# Designing a nanobody against a gammaproteobacterial protein phosphatase

Target, a protein phosphatase from Gammaproteobacteria (possibly a single domain of it): MTVTTPSKTKHYPRPPISLIESNIPHWGVNIYIGGSVGTANPDLLKELDIKIVLNCAVNLDIDWVDQLDPNYTGDTKAFGAGPVRYYKLGLIDGPGNTAEMILAGYYLMRSALNQTIPDKPSYKNRELGNILVNCRGGRSRSVTIVALFLHLEMPEKYPTLEAAIAHIRHTRELHPDEWFETPKPMLVDLAKQAVAMHRAIRQVIAE

Starting nanobody, numbered sequentially along the chain: QVQLVESGGGLVQPGRSLRLSCAASGYTFSLNDHAWYRQAPGKQRELVASIISNGNTYYADSVKGRFTISRDNGKNTVYLQMNSLKPEDTAVYYCNVRYTNYWGQGTQVTVSS

Computed backbone of the complex, before any changes:
Amino acid sequence: MTVTTPSKTKHYPRPPISLIESNIPHWGVNIYIGGSVGTANPDLLKELDIKIVLNCAVNLDIDWVDQLDPNYTGDTKAFGAGPVRYYKLGLIDGPGNTAEMILAGYYLMRSALNQTIPDKPSYKNRELGNILVNCRGGRSRSVTIVALFLHLEMPEKYPTLEAAIAHIRHTRELHPDEWFETPKPMLVDLAKQAVAMHRAIRQVIAE
Amino acid sequence: QVQLVESGGGLVQPGRSLRLSCAASGYTFSLNDHAWYRQAPGKQRELVASIISNGNTYYADSVKGRFTISRDNGKNTVYLQMNSLKPEDTAVYYCNVRYTNYWGQGTQVTVSS
């Protein structure tokens, strides 16, 4: 028997963006997961018809501006329009998040799919389309949020959070050697609390 | 207390229509998502149709194009319009408030010649 020091997670090849679920109930759009490289690739986002990006990483900013605001004067960071509707849920990849923030991720994802964007020039990205949920690697934070969404919105196909995670591990091509942190267990524990919190919020009360 | 009461079931010939109703009380109806499930003898309960709070709908493949789920927030009622009924639609139909354990008592639909 060989005693070895636990190795670091290896770099396993995988697509920059992975299709997780297609033609989802109620919205008829596709859900993707990706990391920073895939998310920052505007040609790939256009190819996959991604209209909504939910960034789950507190420690990742992507420069989305590709059309400067008329009020921009050039002495600050650029601001203006970008190619997608962009939402940031800044999760930590590890301890330090709250269950409320995980639940907020589910509500933000569902709300982004439900928004009716005004038909006005200042709203450049009006169409409903596919949603990309990202973090830095597309392995843990984004997996947690999408697993929560799949479990809550498709309970017949994903009757447990673990069933949704198993599906995402397959479709994101997450290698079994990395499953101990894809997603990290403390994030899964918070997602389980978020399920309970969601159900409590939705339990009806007498008028 | 929450109450869900299904009605509108019965015995009909194949090809005919029925409209099921689910009268709801005891909760904020307009903010909730609703579903119809069905269960035939000896089979698992299966989702038939669902409607979320913004009005978007989903249908099982076996009923697409024949069944329509709808809601009336003024009457706190969910409907299932069932057209072109087939013998395989025979089941007890249940109304459910999604994400909760609140279910109606069920209403029997029997489709036979």
């Amino acid at each position: 028997m060989t005693v070895t020091t636990p190795s670091k997670t290896k770099h396993y090849p995988r697509p920059p963006i992975s299709l997780i679920e297609s033609n989802i109930p109620h919205w008829g759009v596709n859900i993707y997961i990706g990391g920073s490289v895939g998310t920052a690739n505007p040609d790939l986002l256009k190819e996959l018809d991604i209209k909504i990006v939910l960034n789950c990483a507190v420690n990742l900013d992507i420069d989305w501006v590709d059309q400067l605001d008329p009020n921009y004067t050039g002495d600050t960071k650029a601001f203006g329009a970008g190619p997608v509707r962009y939402y940031k849920l800044g999760l930590i990849d590890g301890p330090g998040n709250t269950a409320e923030m995980i639940l907020a991720g589910y509500y933000l994802m569902r709300s982004a799919l439900n928004q009716t964007i005004p038909d006005k020039p200042s709203y450049k990205n009006r169409e409903l389309g596919n949603i990309l949920v990202n973090c830095r690697g597309g392995r843990s934070r984004s997996v947690t949020i999408v697993a929560l969404f799949l479990h809550l919105e498709m309970p017949e196909k994903y009757p447990t959070l673990e069933a949704a995670i198993a599906h995402i591990r397959h479709t994101r091509e997450l290698h079994p050697d990395e499953w101990f942190e894809t997603p990290k267990p403390m994030l899964v524990d918070l997602a389980k609390q978020a399920v309970a919190m969601h159900r409590a919020i939705r339990q009806v009360i007498a008028e | 207390q929450v109450q869900l009461v299904e009605s509108g079931g019965g015995l009909v010939q194949p090809g005919r229509s029925l409209r099921l109703s689910c009268a709801a009380s005891g909760y904020t109806f307009s903010l909730n998502d609703h579903a119809w499930y069905r269960q035939a003898p000896g089979k698992q309960r299966e989702l038939v149709a669902s409607i979320i709070s913004n009005g978007n709908t989903y249908y099982a493949d076996s009923v697409k194009g024949r069944f329509t789920i709808s809601r009336d927030n003024g009457k706190n009622t969910v409907y299932l319009q069932m057209n072109s009924l087939k013998p395989e639609d025979t089941a007890v139909y249940y109304c459910n408030v999604r994400y909760t354990n609140y279910w109606g008592q069920g209403t029997q639909v029997t489709v036979s010649s």

All structures and binding effects described here are computed, and none is measured.

## The CDR loops around target H26 and R202

Step 1. What does Y27G+Y58V do to the starting binder? In CDR1, Y27 only grazes target I205 and E207, while Y58 in CDR2 rests against target P25 and H26.

Result: Predicted binding is essentially unchanged, so the starting design remains the parent, the best design so far. G27 forms a backbone hydrogen bond with target E207, and V58 still covers P25 and H26. Neither tyrosine ring seems essential.

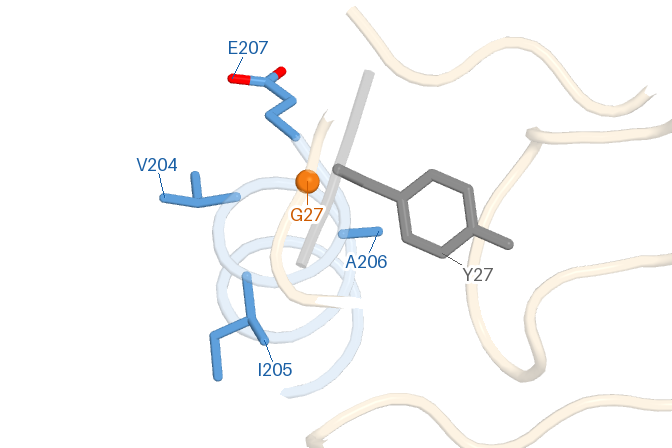
Y27G near target V204, I205, A206 and E207, with the old side chain gray, the new one orange and target residues blue. These views use one predicted model apiece and draw its polar contacts as dashes; the text counts only contacts that most of the models share.

Step 2. How does the binder respond to Y58G+Y99W? Y58 lies on target P25 and H26. Y99, in CDR3, packs against target L152, H198 and R202 and hydrogen-bonds to E153.

Result: The pair is predicted to strengthen binding and joins the parent. W99 gives up the bond to E153 but extends its packing to P155, while G58 hardly reaches the target. Binder T57 gains a backbone hydrogen bond with target H26, and binder N32 bonds to target R202. The broader indole may fill its site better, and glycine may let CDR2 settle closer, but their effects cannot be separated.

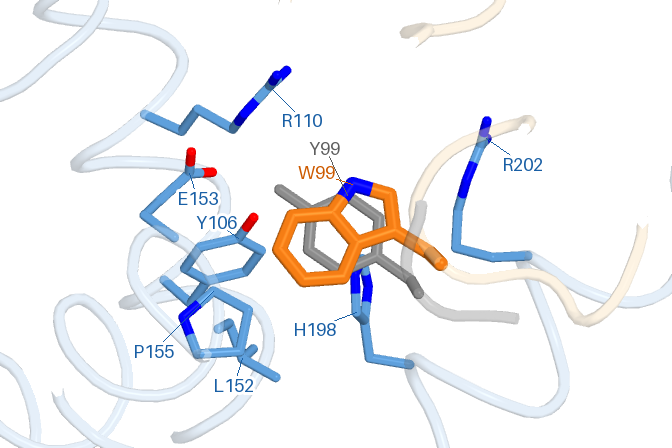
Y99W among target Y106, R110, L152, E153, P155, H198 and R202.

Step 3. What follows from N32Y+I52T? N32 in CDR1 hydrogen-bonds to target R202, and I52 in CDR2 packs against target H26 and W27.

Result: Predicted binding weakens sharply, and the parent stands. Y32 trades R202 for contacts with I205 and the A206 backbone. T52 no longer reaches W27, and binder N56 loses its bond to the target H26 backbone. Either the lost polar contacts or the reduced hydrophobic cover could be responsible.

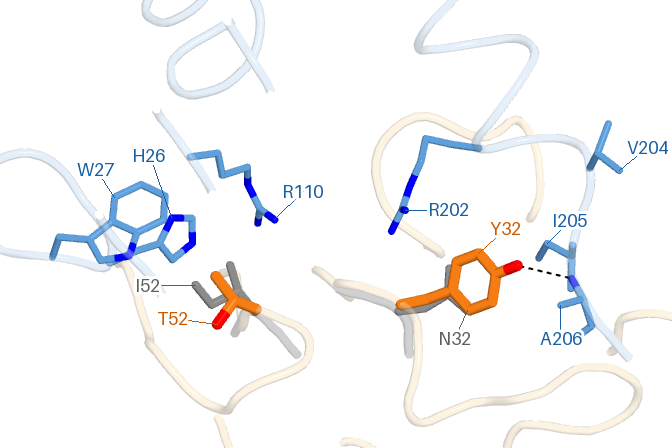
N32Y+I52T with target H26, W27, R110, R202, V204, I205 and A206.

Step 4. What about N54L+N101D? In CDR2, N54 hydrogen-bonds to target N114, and in CDR3, N101 uses its backbone to bond to target Q203.

Result: These substitutions are predicted to strengthen binding, and both are carried forward. L54 packs against N114, D101 keeps the backbone bond, and binder R98 gains a salt bridge to target E153 and bonds to the L152 and E153 backbones. An acid may suit this arginine-rich helix, though neither substitution can be credited alone.

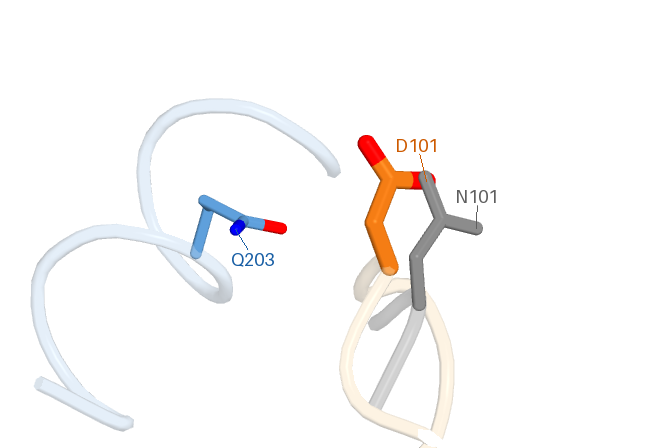
N101D beside target Q203.

## Binder position 33 and target R110

Step 5. How does D33G+V97T fare? D33 in CDR1 forms a salt bridge with target R110, while V97 in CDR3 has no steady contact with the target.

Result: The model finds no reliable pose and predicts much weaker binding, so the pair is dropped. Glycine cannot pair with arginine, which is a likely cause, although T97 might also disturb the base of CDR3.

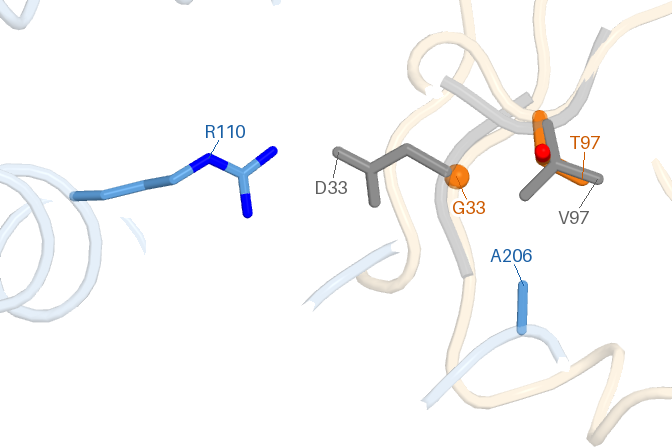
D33G+V97T laid onto the parent's pose, with target R110 and A206.

Step 6. What happens with D33W+Y102L? D33 pairs with target R110, and Y102 in CDR3 leans on target Q203.

Result: This pair is predicted to weaken binding greatly and is not kept. No trustworthy complex emerges. Tryptophan can stack against arginine, but here it removes a negative charge and adds bulk, probably the more disruptive of the two changes.

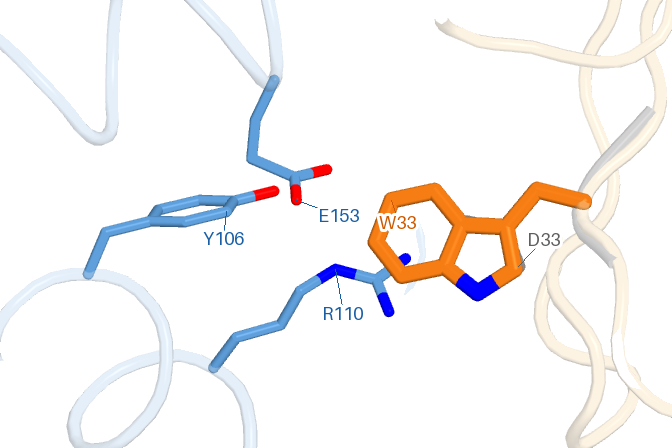
D33W laid onto the parent's pose, near target Y106, R110 and E153.

Step 7. What does D33E do by itself? It lengthens the acid that pairs with target R110 by one methylene.

Result: Binding is predicted to weaken, and the parent keeps D33. E33 still forms the salt bridge, but binder W99 loses its packing on target L152, and binder R98 its bonds to the L152 and E153 backbones. The longer side chain may nudge the binder out of place, suggesting that reach matters along with charge.

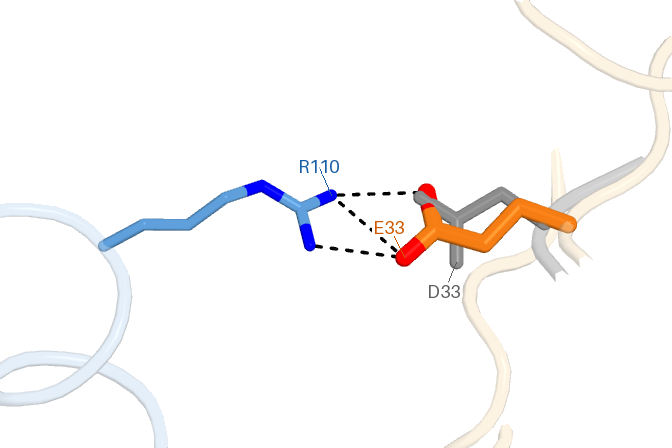
D33E facing target R110.

Step 8. What comes of D33Q+T57Q? D33 is the partner of target R110, and T57 in CDR2 shares a backbone hydrogen bond with target H26.

Result: A large loss of binding is predicted, with no dependable pose, and the pair is discarded. Glutamine resembles glutamate without the charge, which points again to the salt bridge, though Q57 may contribute.

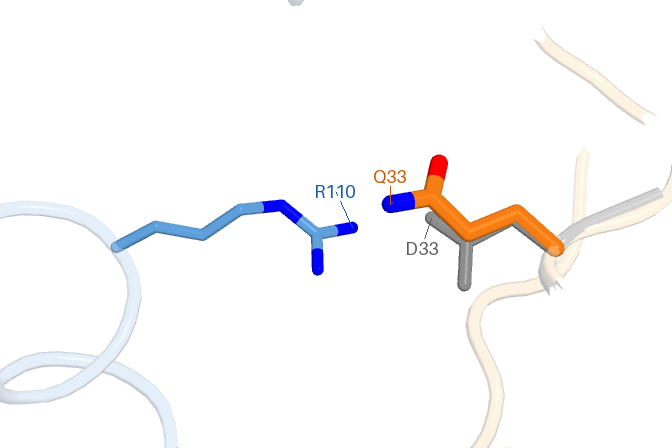
D33Q laid onto the parent's pose, beside target R110.

## The flanks of CDR1 and CDR2

Step 9. What is the effect of G26L? Binder G26, in CDR1, only brushes target A206 and E207.

Result: This single substitution is predicted to strengthen binding and enters the parent. L26 itself makes only faint contact with A206, but binder V2 now packs on target E207, and binder T28 bonds to the target I205 backbone. The benefit looks indirect: replacing a flexible glycine may steady CDR1 against the end of the helix.

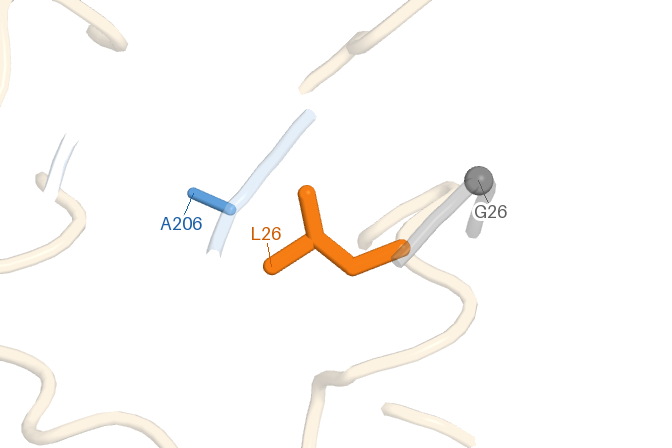
G26L near target A206.

Step 10. How does N56Q+V97P compare? N56 in CDR2 packs on target H26 and hydrogen-bonds to its backbone, while V97 now just grazes target A206.

Result: The prediction is weaker binding, so the parent is retained. Q56 keeps the packing but loses the hydrogen bond, perhaps because its amide reaches too far. P97 still has little contact with the target, though proline could strain the binder's backbone.

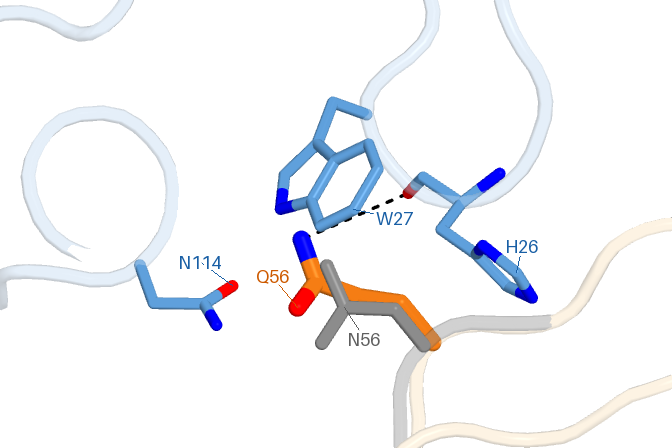
N56Q with target H26, W27 and N114.

## CDR3 and the neighbouring loops

Step 11. What does Y102L do on its own? Binder Y102 hydrogen-bonds to target Q203 and packs against Q203 and A206.

Result: Predicted binding stays about level, and the parent is unchanged. L102 retains only the A206 contact, so this ring's hold on Q203 seems dispensable. That makes D33W the likelier cause of the loss in step 6.

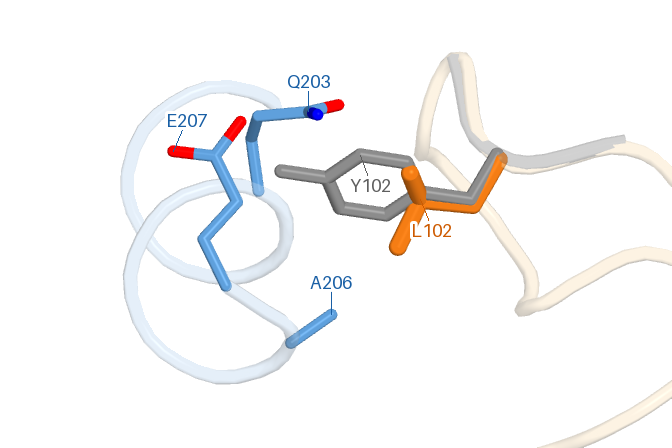
Y102L beside target Q203, A206 and E207.

Step 12. What about R98K? Binder R98 forms a salt bridge with target E153 and hydrogen-bonds to the backbones of L152 and E153.

Result: No real change in binding is predicted, and R98 stays. K98 loses all these interactions and merely skims target R202. The contacts do not explain the outcome, which cautions against attributing steps 4 and 7 to R98's bonds.

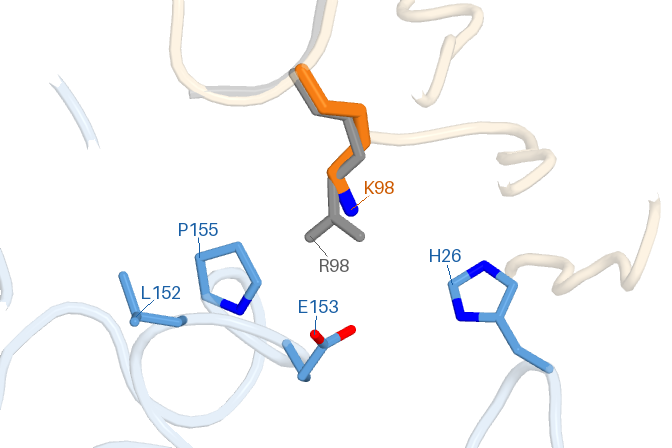
R98K with target H26, L152, E153 and P155.

Step 13. How does CDR2 respond to L54E+T57D? L54 packs on target N114, and T57 bonds to target H26 through the backbone.

Result: The variant is predicted to bind about as well as the parent and does not replace it. E54 still packs on N114, and D57 preserves the backbone bond. Position 54 apparently need not be hydrophobic, and a backbone contact can survive a change of side chain.

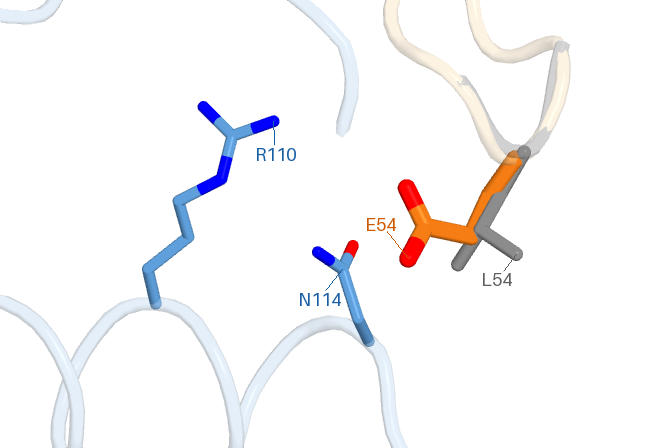
L54E near target R110 and N114.

Step 14. What follows from T100D+Y102L? In CDR3, T100 packs against target R202 and Q203, while Y102 contacts target Q203 and A206.

Result: Binding is predicted to weaken severely, and the pair is set aside. The pose shifts: D100 bonds to the target V204 backbone, and binder T28 and L31 lose their bonds to target I205 and R202. Since Y102L alone makes little difference, T100D, or its combination with L102, is the likely cause. A carboxylate may fit poorly where threonine lies snugly against the helix.

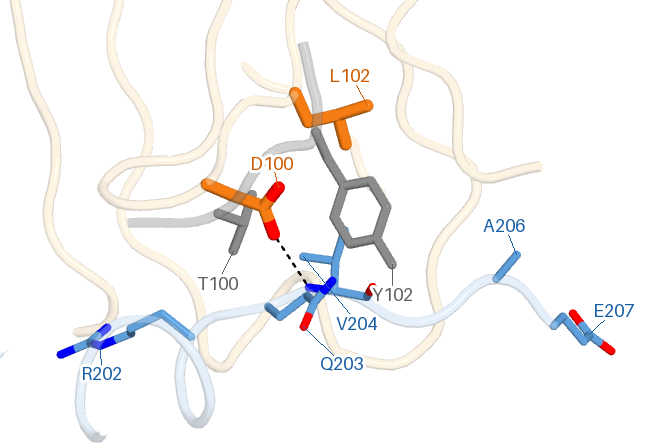
T100D+Y102L with target R202, Q203, V204, A206 and E207.

Step 15. What does D33T+T57I do? Binder D33 holds the salt bridge to target R110, and binder T57 the backbone bond to target H26.

Result: Far weaker binding is predicted, no credible pose appears, and the parent remains. Position 57 accepts aspartate in step 13, so suspicion falls mainly on the uncharged T33, although isoleucine is not tested alone.

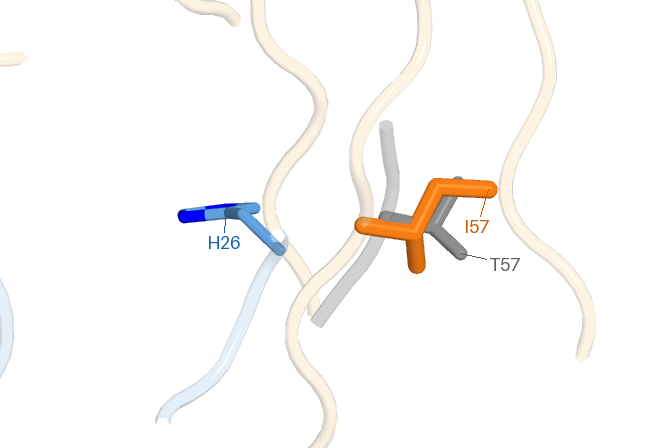
T57I laid onto the parent's pose, beside target H26.

Step 16. How does N32F+W99Y fare? Binder N32 hydrogen-bonds to target R202. Binder W99 packs against target L152, H198 and R202 and bonds to the L152 backbone.

Result: This pair is predicted to weaken binding and is not adopted. F32 packs on R202, I205 and A206 but cannot supply the side-chain hydrogen bond. Y99 keeps tryptophan's contacts and adds bonds to target Y106 and E153, while binder V2 and R98 lose contacts. The missing polar group at 32 or the smaller ring at 99 may outweigh the additions.

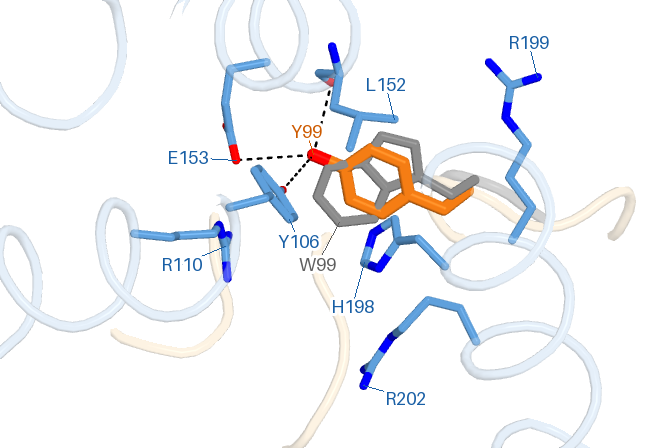
W99Y among target Y106, R110, L152, E153, H198, R199 and R202.

## What this target wants

The best design carries G26L+N54L+Y58G+Y99W+N101D. It has a confidently modelled interface and is predicted to bind far more strongly than the starting nanobody.

Final sequence: QVQLVESGGGLVQPGRSLRLSCAASLYTFSLNDHAWYRQAPGKQRELVASIISLGNTGYADSVKGRFTISRDNGKNTVYLQMNSLKPEDTAVYYCNVRWTDYWGQGTQVTVSS

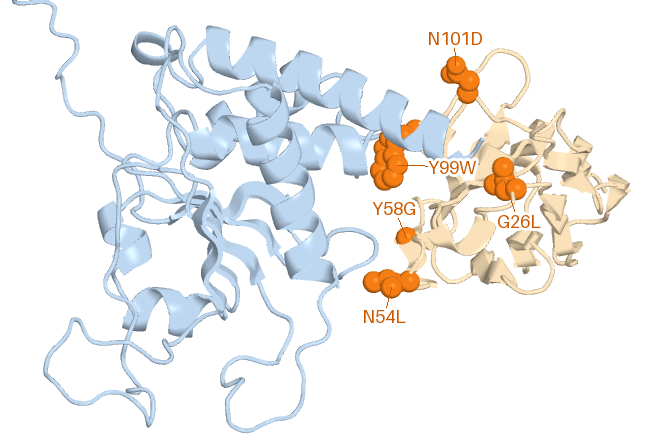
The final complex, with the target pale blue, the binder pale orange and the side chains that differ from the start as orange spheres.

The predictions most clearly favor a short acid, binder D33, opposite target R110. Glutamate is less suitable, and every variant with an uncharged residue there loses its pose, although each also carries a second substitution.

Along the target helix from H198 to A206, the predictions favor a broad aromatic at binder position 99, which also covers target L152, a small neutral T100, and a polar N32 facing target R202. Leucine is preferred to glycine at binder position 26, probably for its effect on CDR1. At the target's H26 and W27 loop, the favored design combines hydrophobic I52, the short amide of N56 and a backbone bond from position 57.

Binder positions 54, 98 and 102 accept the alternatives tried in steps 11 to 13, so they appear to carry less of the interface. The predictions argue most strongly against removing the charge at 33 or adding an acid at 100. On evidence from paired substitutions only, they also disfavor aromatics at 32, a smaller polar residue at 52, a longer amide at 56 and proline at 97.